The target was a YCII-related domain-containing protein from Alphaproteobacteria.

Target sequence: MIIATLTYKVSTEDLDHHIDAHREWLTAGIESGHLLAAGRKVPRTGGMLLVRGELDEVKAWAATDPFAVRGLADYDFTEVAVTLTADGLAGLK

Starting nanobody, numbered sequentially along the chain: QLQLVESGGGLVQAGGSLRLSCTASGSTYGIGWFRQGPGKEREFVASIIWSRGITYYADSVKGRFTISRDNAKNTLYLQMNSLKSEDTAVYYCAAFDNSESNRLYIHWGKGTRVTVSS

Here is the predicted structure of the unmutated complex.
């Protein structure tokens, strides 16, 4: 599993002009089964994605994010071997 | 360092075909095509994971565009068939990744212009 962390490079006002394209991309990721969860940082300085796949595949997928393509956010990746889950979350393994 | 050189753009009638090429001057991890139409934001078109040959396509081009590679020439191709006026754009070759980094880096070419006339 890959934890992808986004850090916004522009104001949230500017970012929101692109939010529909980003959300469509996220929805496609969920529908394909690659994306397990997406969330915003609090305060809203970036985001977090939980992604299935090898790091090389996840990087190639993340490169298609409108936020990455348009230079609005930086990505940071952490590879995680999930060893324990709560009941009902075994799919994170 | 890494340099990407696109070629093959031009003027073509709707329904026609065109083949774009991108030559990389160094090793890449993933490589792909993006485009920016008049008054629009840059968008993803197609990509390939070089070592595995796994391909991805934007929904708007599936069935019409084919990405391929020539390892001996370190060259990426985009075969564009059944072209539409909406495909008019500057097409950019992009390389994804620094394999020794936990960050995403996108290296962009200068672009090649494609104009589809009706």
């Amino acid at each position: 599993m890959i934890i992808a962390t986004l850090t916004y490079k522009v104001s949230t006002e500017d970012l929101d002009h692109h939010i529909d394209a980003h959300r469509e991309w996220l929805t496609a990721g969920i529908e394909s089964g690659h994306l397990l969860a997406a969330g915003r940082k609090v305060p809203r300085t970036g985001g977090m994605l939980l992604v299935r796949g090898e790091l090389d595949e996840v990087k190639a997928w993340a490169a298609t994010d409108p936020f990455a393509v348009r230079g609005l956010a930086d990505y940071d990746f952490t590879e995680v071997a999930v060893t324990l889950t709560a009941d009902g979350l075994a799919g994170l393994k | 360092q890494l340099q990407l050189v696109e070629s093959g753009g031009g003027l073509v009638q709707a329904g026609g075909s065109l083949r774009l090429s991108c030559t990389a001057s160094g090793s890449t991890y993933g490589i792909g095509w993006f485009r920016q139409g008049p008054g629009k934001e840059r968008e993803f078109v197609a990509s390939i994971i070089w070592s595995r040959g796994i391909t991805y396509y934007a929904d708007s081009v599936k069935g019409r565009f084919t990405i391929s590679r020539d390892n001996a020439k370190n060259t990426l191709y985009l075969q564009m068939n059944s072209l539409k006026s909406e495909d008019t754009a500057v097409y950019y070759c992009a390389a994804f990744d620094n394999s020794e980094s936990n960050r995403l880096y996108i290296h962009w070419g200068k672009g090649t212009r494609v104009t589809v006339s009706s």

All structures and binding outcomes here were predicted by computation, and none was tested by experiment.

## Variant 1: S101D and R103N

S101D and R103N, in the binder's CDR3 loop, left computed binding about the same, so the starting design remained the reference. The backbone hydrogen bond to target K59 passed from binder position 101 to 103. The salt bridge from R103 to target D76 disappeared, as did binder W108's contact with target V69, suggesting that neither was essential.

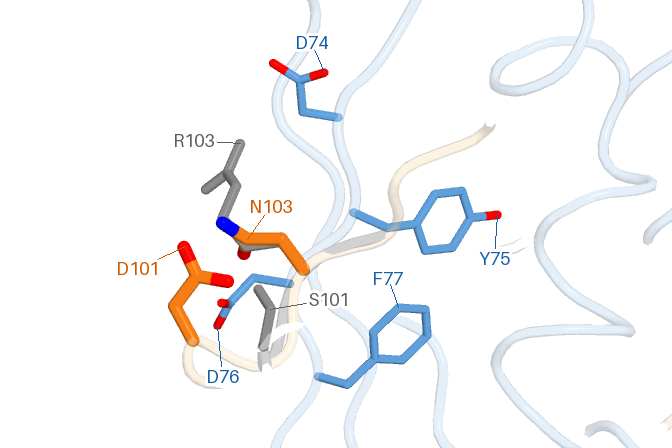
S101D and R103N near target D74, Y75, D76 and F77, with old side chains in gray, new ones in orange and target residues in blue. Throughout, dashed lines are the polar contacts of just the one model drawn; the description keeps to bonds found in a majority of the models.

## Variant 2: F96I and L104S

With F96I and L104S in CDR3, computed binding went down sharply, and the binder could not be placed reliably. In the reference, F96 covered target A60 and A63, while L104 nestled among target K59, A62, A63, Y75 and F77. A small, polar serine probably could not fill that largely hydrophobic site, though either substitution may have contributed.

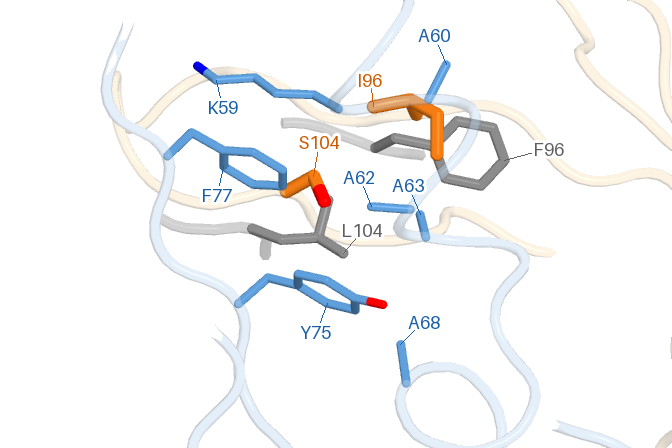
F96I and L104S with target K59, A60, A62, A63, Y75 and F77.

## Variant 3: Y29F and R103K

Y29F in CDR1 and R103K in CDR3 were predicted to strengthen binding, and this variant became the reference. Without its hydroxyl, residue 29 gave up a hydrogen bond to the backbone of target D56 but lay against both D56 and K59. Binder K103 preserved the salt bridge to target D76 and added a backbone hydrogen bond to K59. Either new contact could account for the gain.

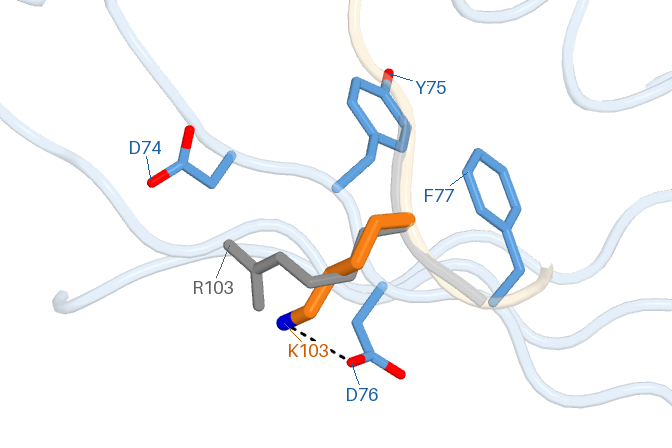
R103K beside target D74, Y75, D76 and F77.

## Variant 4: F29K and L104D

The variant carrying F29K and L104D was predicted to bind far more weakly, with no dependable model of the complex. It removed the ring lying against target D56 and K59, along with the leucine between the target's helix and strand. Burying an aspartate in that site would probably be costly, and the new lysine may have been repelled by target K59.

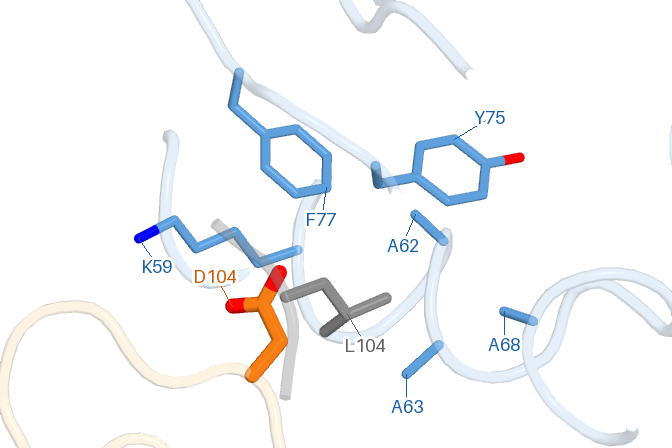
L104D with target K59, A62, A63, Y75 and F77.

## Variant 5: R52K and E100W

R52K in CDR2 and E100W in CDR3 were predicted to weaken binding greatly. R52 had formed salt bridges with target D56 and E57, whereas E100 only grazed target K59. Neither replacement held a steady contact, the binder shifted, and its I49 and N102 lost contacts with target D56 and D76, respectively. Keeping a positive charge at position 52 was not enough in this pairing.

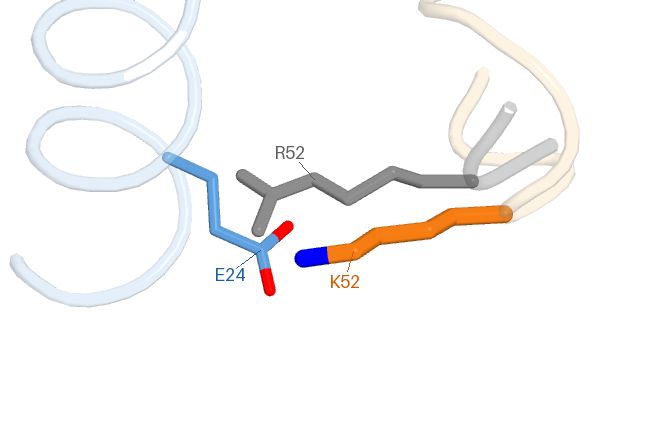
R52K near target E24, with the old binder laid onto the new pose.

## Variant 6: F96R and K103W

Computed binding fell steeply with F96R and K103W in CDR3. No trustworthy arrangement emerged, leaving only the old contacts as a guide. Arginine brought a charge to a position facing target A60 and A63, which could offer no countercharge. Tryptophan could not replace the salt bridge to target D76 and may also have been too bulky.

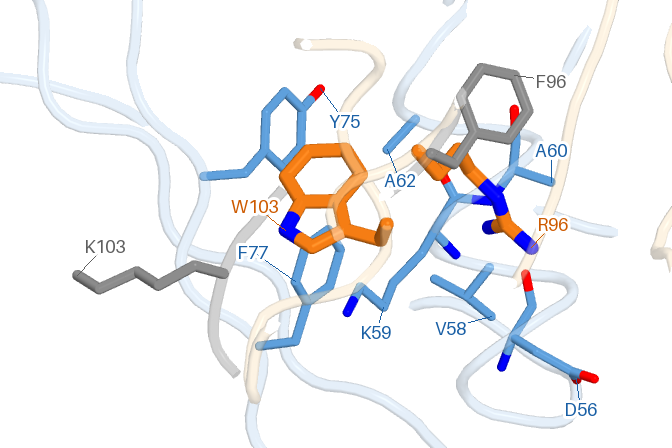
F96R and K103W near target K59, A60, Y75 and F77, with the variant laid onto the earlier design's pose.

## Variant 7: R52K and L104M

Combining R52K with L104M lowered computed binding. Methionine reached the same target residues as leucine had. Binder K52, however, traded the salt bridges to target D56 and E57 for one to E54, and binder I49 lost touch with D56. The contacts pointed toward the lysine, although a poorer methionine fit remained possible.

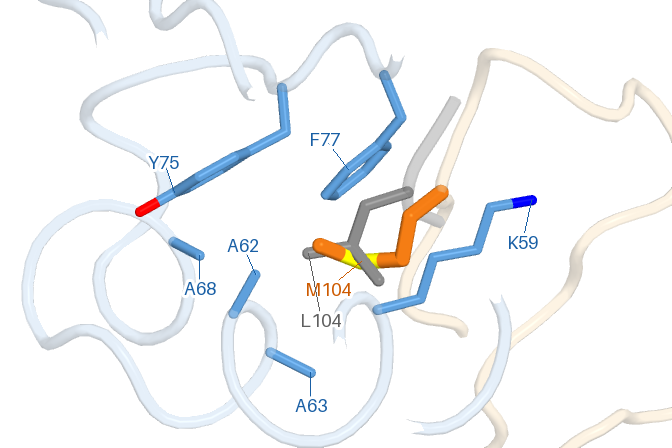
L104M among target K59, A62, A63, Y75 and F77.

## Variant 8: F29L and R52H

With F29L and R52H, the nanobody was predicted to bind more weakly. The smaller L29 no longer rested on target D56 and K59, and H52 touched target E57 without any salt bridge, as expected of a mostly neutral side chain. Binder I49 and N102 also lost contacts, while binder E41 gained one with target H18.

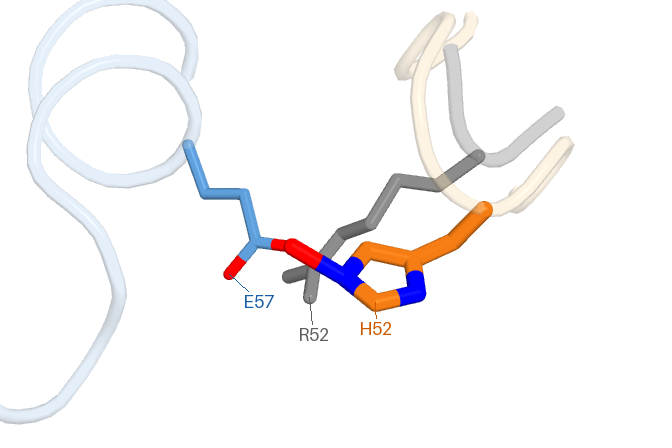
R52H beside target E57, with the old binder laid onto the new pose.

## Variant 9: R52N and I106L

R52N in CDR2 and I106L in CDR3 sent computed binding far down and left the binder's placement uncertain. Asparagine lacked the charge and reach with which arginine had engaged target D56 and E57. Leucine changed the branching of a side chain that had sat against target A63 and A68. Their effects could not be separated.

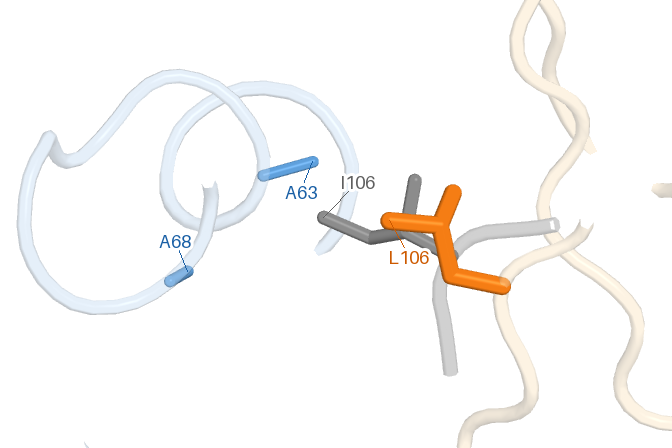
I106L near target A63 and A68, with the variant laid onto the earlier design's pose.

## Variant 10: I54E and Y56H

I54E and Y56H, in the CDR2 region, were predicted to weaken binding severely, and no reliable complex resulted. Both original residues had only brushed target E57, so lost contacts hardly explained the size of the drop. Repulsion between the new glutamate and that acidic part of the target was one possible cause.

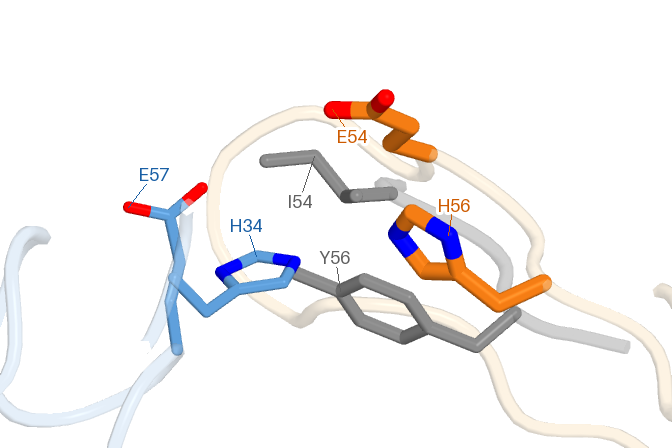
I54E and Y56H near target H34 and E57, with the variant laid onto the earlier design's pose.

## Variant 11: I49M and I106K

A large fall in computed binding followed I49M in CDR2 and I106K in CDR3. The new contacts could not be established, but I49 had lain across target D56, E57 and A60, and I106 against target A63 and A68. Lysine probably suited the alanine surface poorly, and flexible methionine may have fitted less snugly than isoleucine.

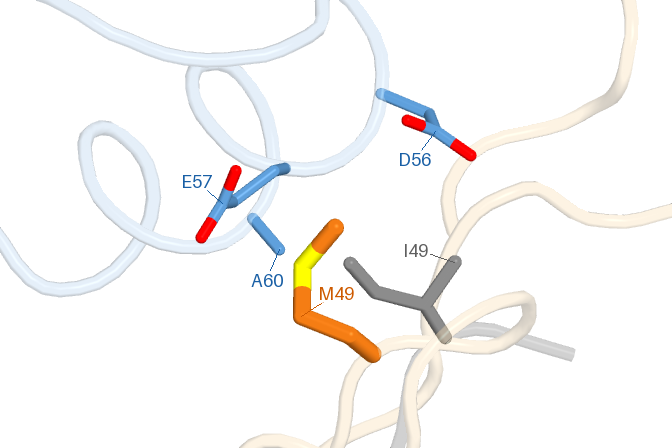
I49M with target D56, E57 and A60.

## Variant 12: F96I and L104V

Computed binding went down with F96I and L104V. The shorter V104 kept target K59 and F77 but no longer reached A62, A63 or Y75, and residue 96 exchanged target A63 for K59. Binder I31, I49 and I106 gained contacts while F29 and E41 lost some, suggesting that the interface had settled differently around the smaller side chains.

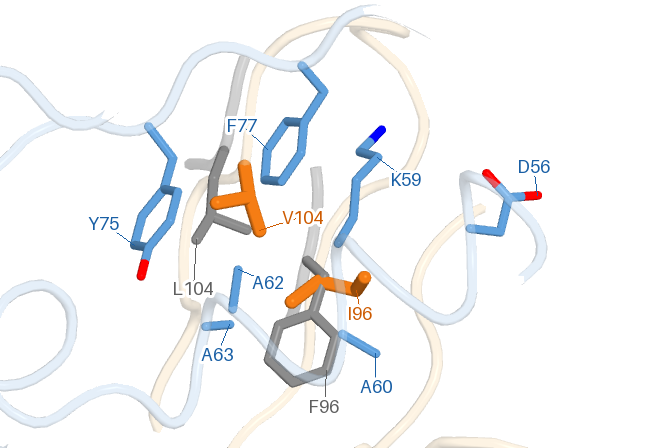
F96I and L104V with target K59, A60, A62, A63, Y75 and F77.

## Variant 13: F96Y and S101P

The variant with F96Y and S101P in CDR3 was predicted to bind more tightly and became the reference. Tyrosine kept a ring over target A60 and A63, and proline retained the backbone hydrogen bond to target K59. Binder N102 lost its hydrogen bond to target D76, so the contacts did not explain the gain. Proline may have stiffened the loop, but neither substitution was tried alone.

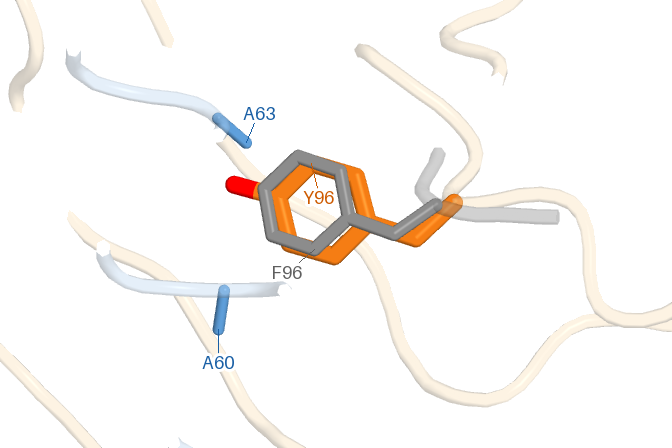
F96Y beside target A60 and A63.

## Variant 14: Y96M and D97E

Y96M and D97E, neighbors in CDR3, were predicted to weaken binding. Residue 97 stayed at the fringe of target K59. Like isoleucine before it, M96 contacted target K59 and A60 but missed A63, and binder F29 lost its contact with A60. An aromatic ring seemed better able to span the two alanines.

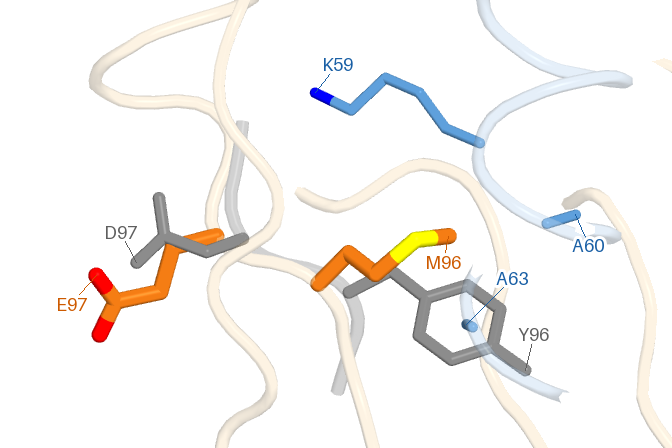
Y96M and D97E near target K59, A60 and A63.

## Variant 15: T28S and W50L

Computed binding was essentially unchanged by T28S in CDR1 and W50L in CDR2, and they were not carried forward. Neither position engaged the target steadily before or after, which probably explained why smaller side chains were tolerated.

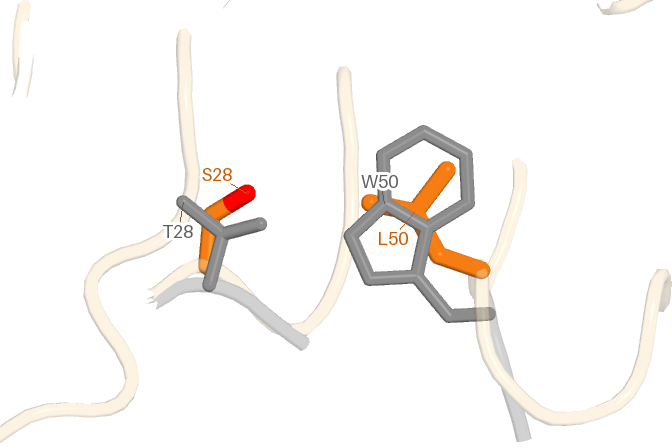
T28S and W50L, with no target residue close enough to be drawn.

## Variant 16: I31M and I49L

I31M by CDR1 and I49L in CDR2 made little difference to computed binding, so the reference stood. Residue 31 had no lasting target contact in either form. L49 kept target D56 and E57 but lost A60, and binder F29, S51 and I54 also shed contacts, apparently at little net cost.

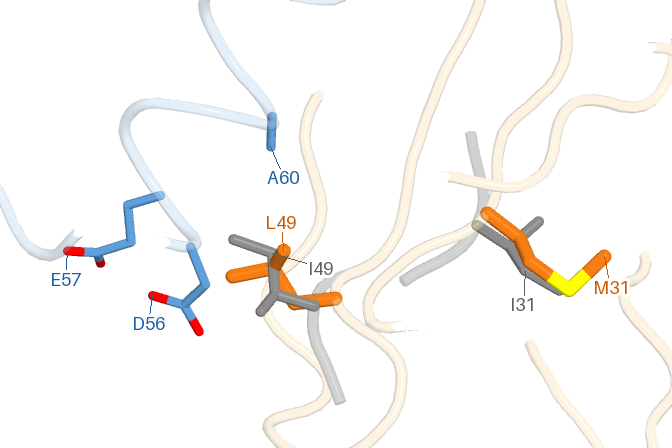
I31M and I49L with target D56, E57 and A60.

## Variant 17: S51K and E100N

S51K in CDR2 and E100N in CDR3 were predicted to weaken binding substantially. K51 replaced a hydrogen bond to target D56 with a salt bridge to E54 and contacts with E57, while N100 made a backbone hydrogen bond to target K59. Other contacts appeared too, but binder F29, E41 and R42 lost their packing against target K59, R70 and V69, respectively. The local gains may have come at the expense of the wider fit.

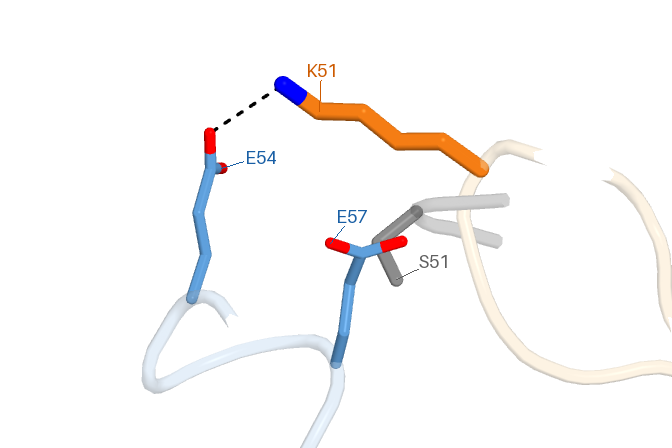
S51K near target E54 and E57, with the old binder laid onto the new pose.

## The final design

Variant 13 was the best overall, carrying Y29F, F96Y, S101P and R103K. It was predicted to bind far more tightly than the starting nanobody, with moderate confidence in the modelled interface.

Final sequence: QLQLVESGGGLVQAGGSLRLSCTASGSTFGIGWFRQGPGKEREFVASIIWSRGITYYADSVKGRFTISRDNAKNTLYLQMNSLKSEDTAVYYCAAYDNSEPNKLYIHWGKGTRVTVSS

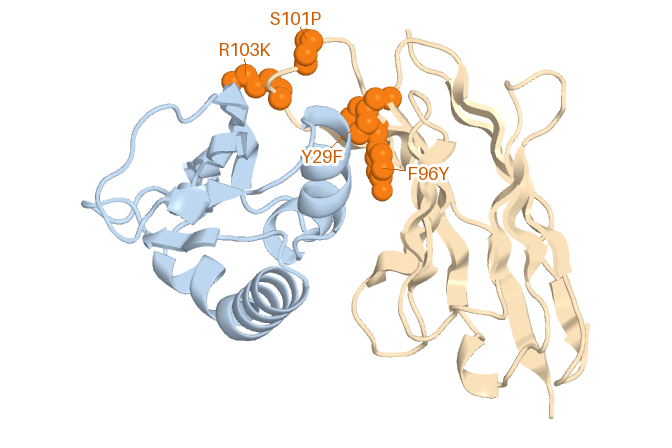
The whole final complex, with the target in pale blue, the binder in pale orange and the side chains that differ from the start as orange spheres.

## What the predictions favored

Substitutions came in pairs, so preferences at single positions were inferred. At the center, the predictions favored hydrophobic side chains of matching shape: leucine at binder position 104 among target K59, A62, A63, Y75 and F77, an aromatic ring at 96 over target A60 and A63, and isoleucine at 106 against target A63. Every variant with a charged or small polar residue at these positions had much lower computed binding.

Around target D56 and E57, they favored binder F29 and R52, supported by isoleucine or leucine at 49, serine at 51 and isoleucine at 54. Along the target's strand, binder N102 paired backbones with F77 and binder K103 formed a salt bridge with D76, while nearby P101 hydrogen-bonded through its backbone to target K59. The binder's framework residues F34, E41, R42, F44 and W108 covered target T64, V69 and R70, but were never varied.

The predictions argued against replacing binder R52, even with lysine, removing the rings at 29 or 96, shortening L104, or placing a charge at 51 or 54. They favored modest changes that kept the hydrophobic center filled and an arginine facing the acidic end of the target's helix.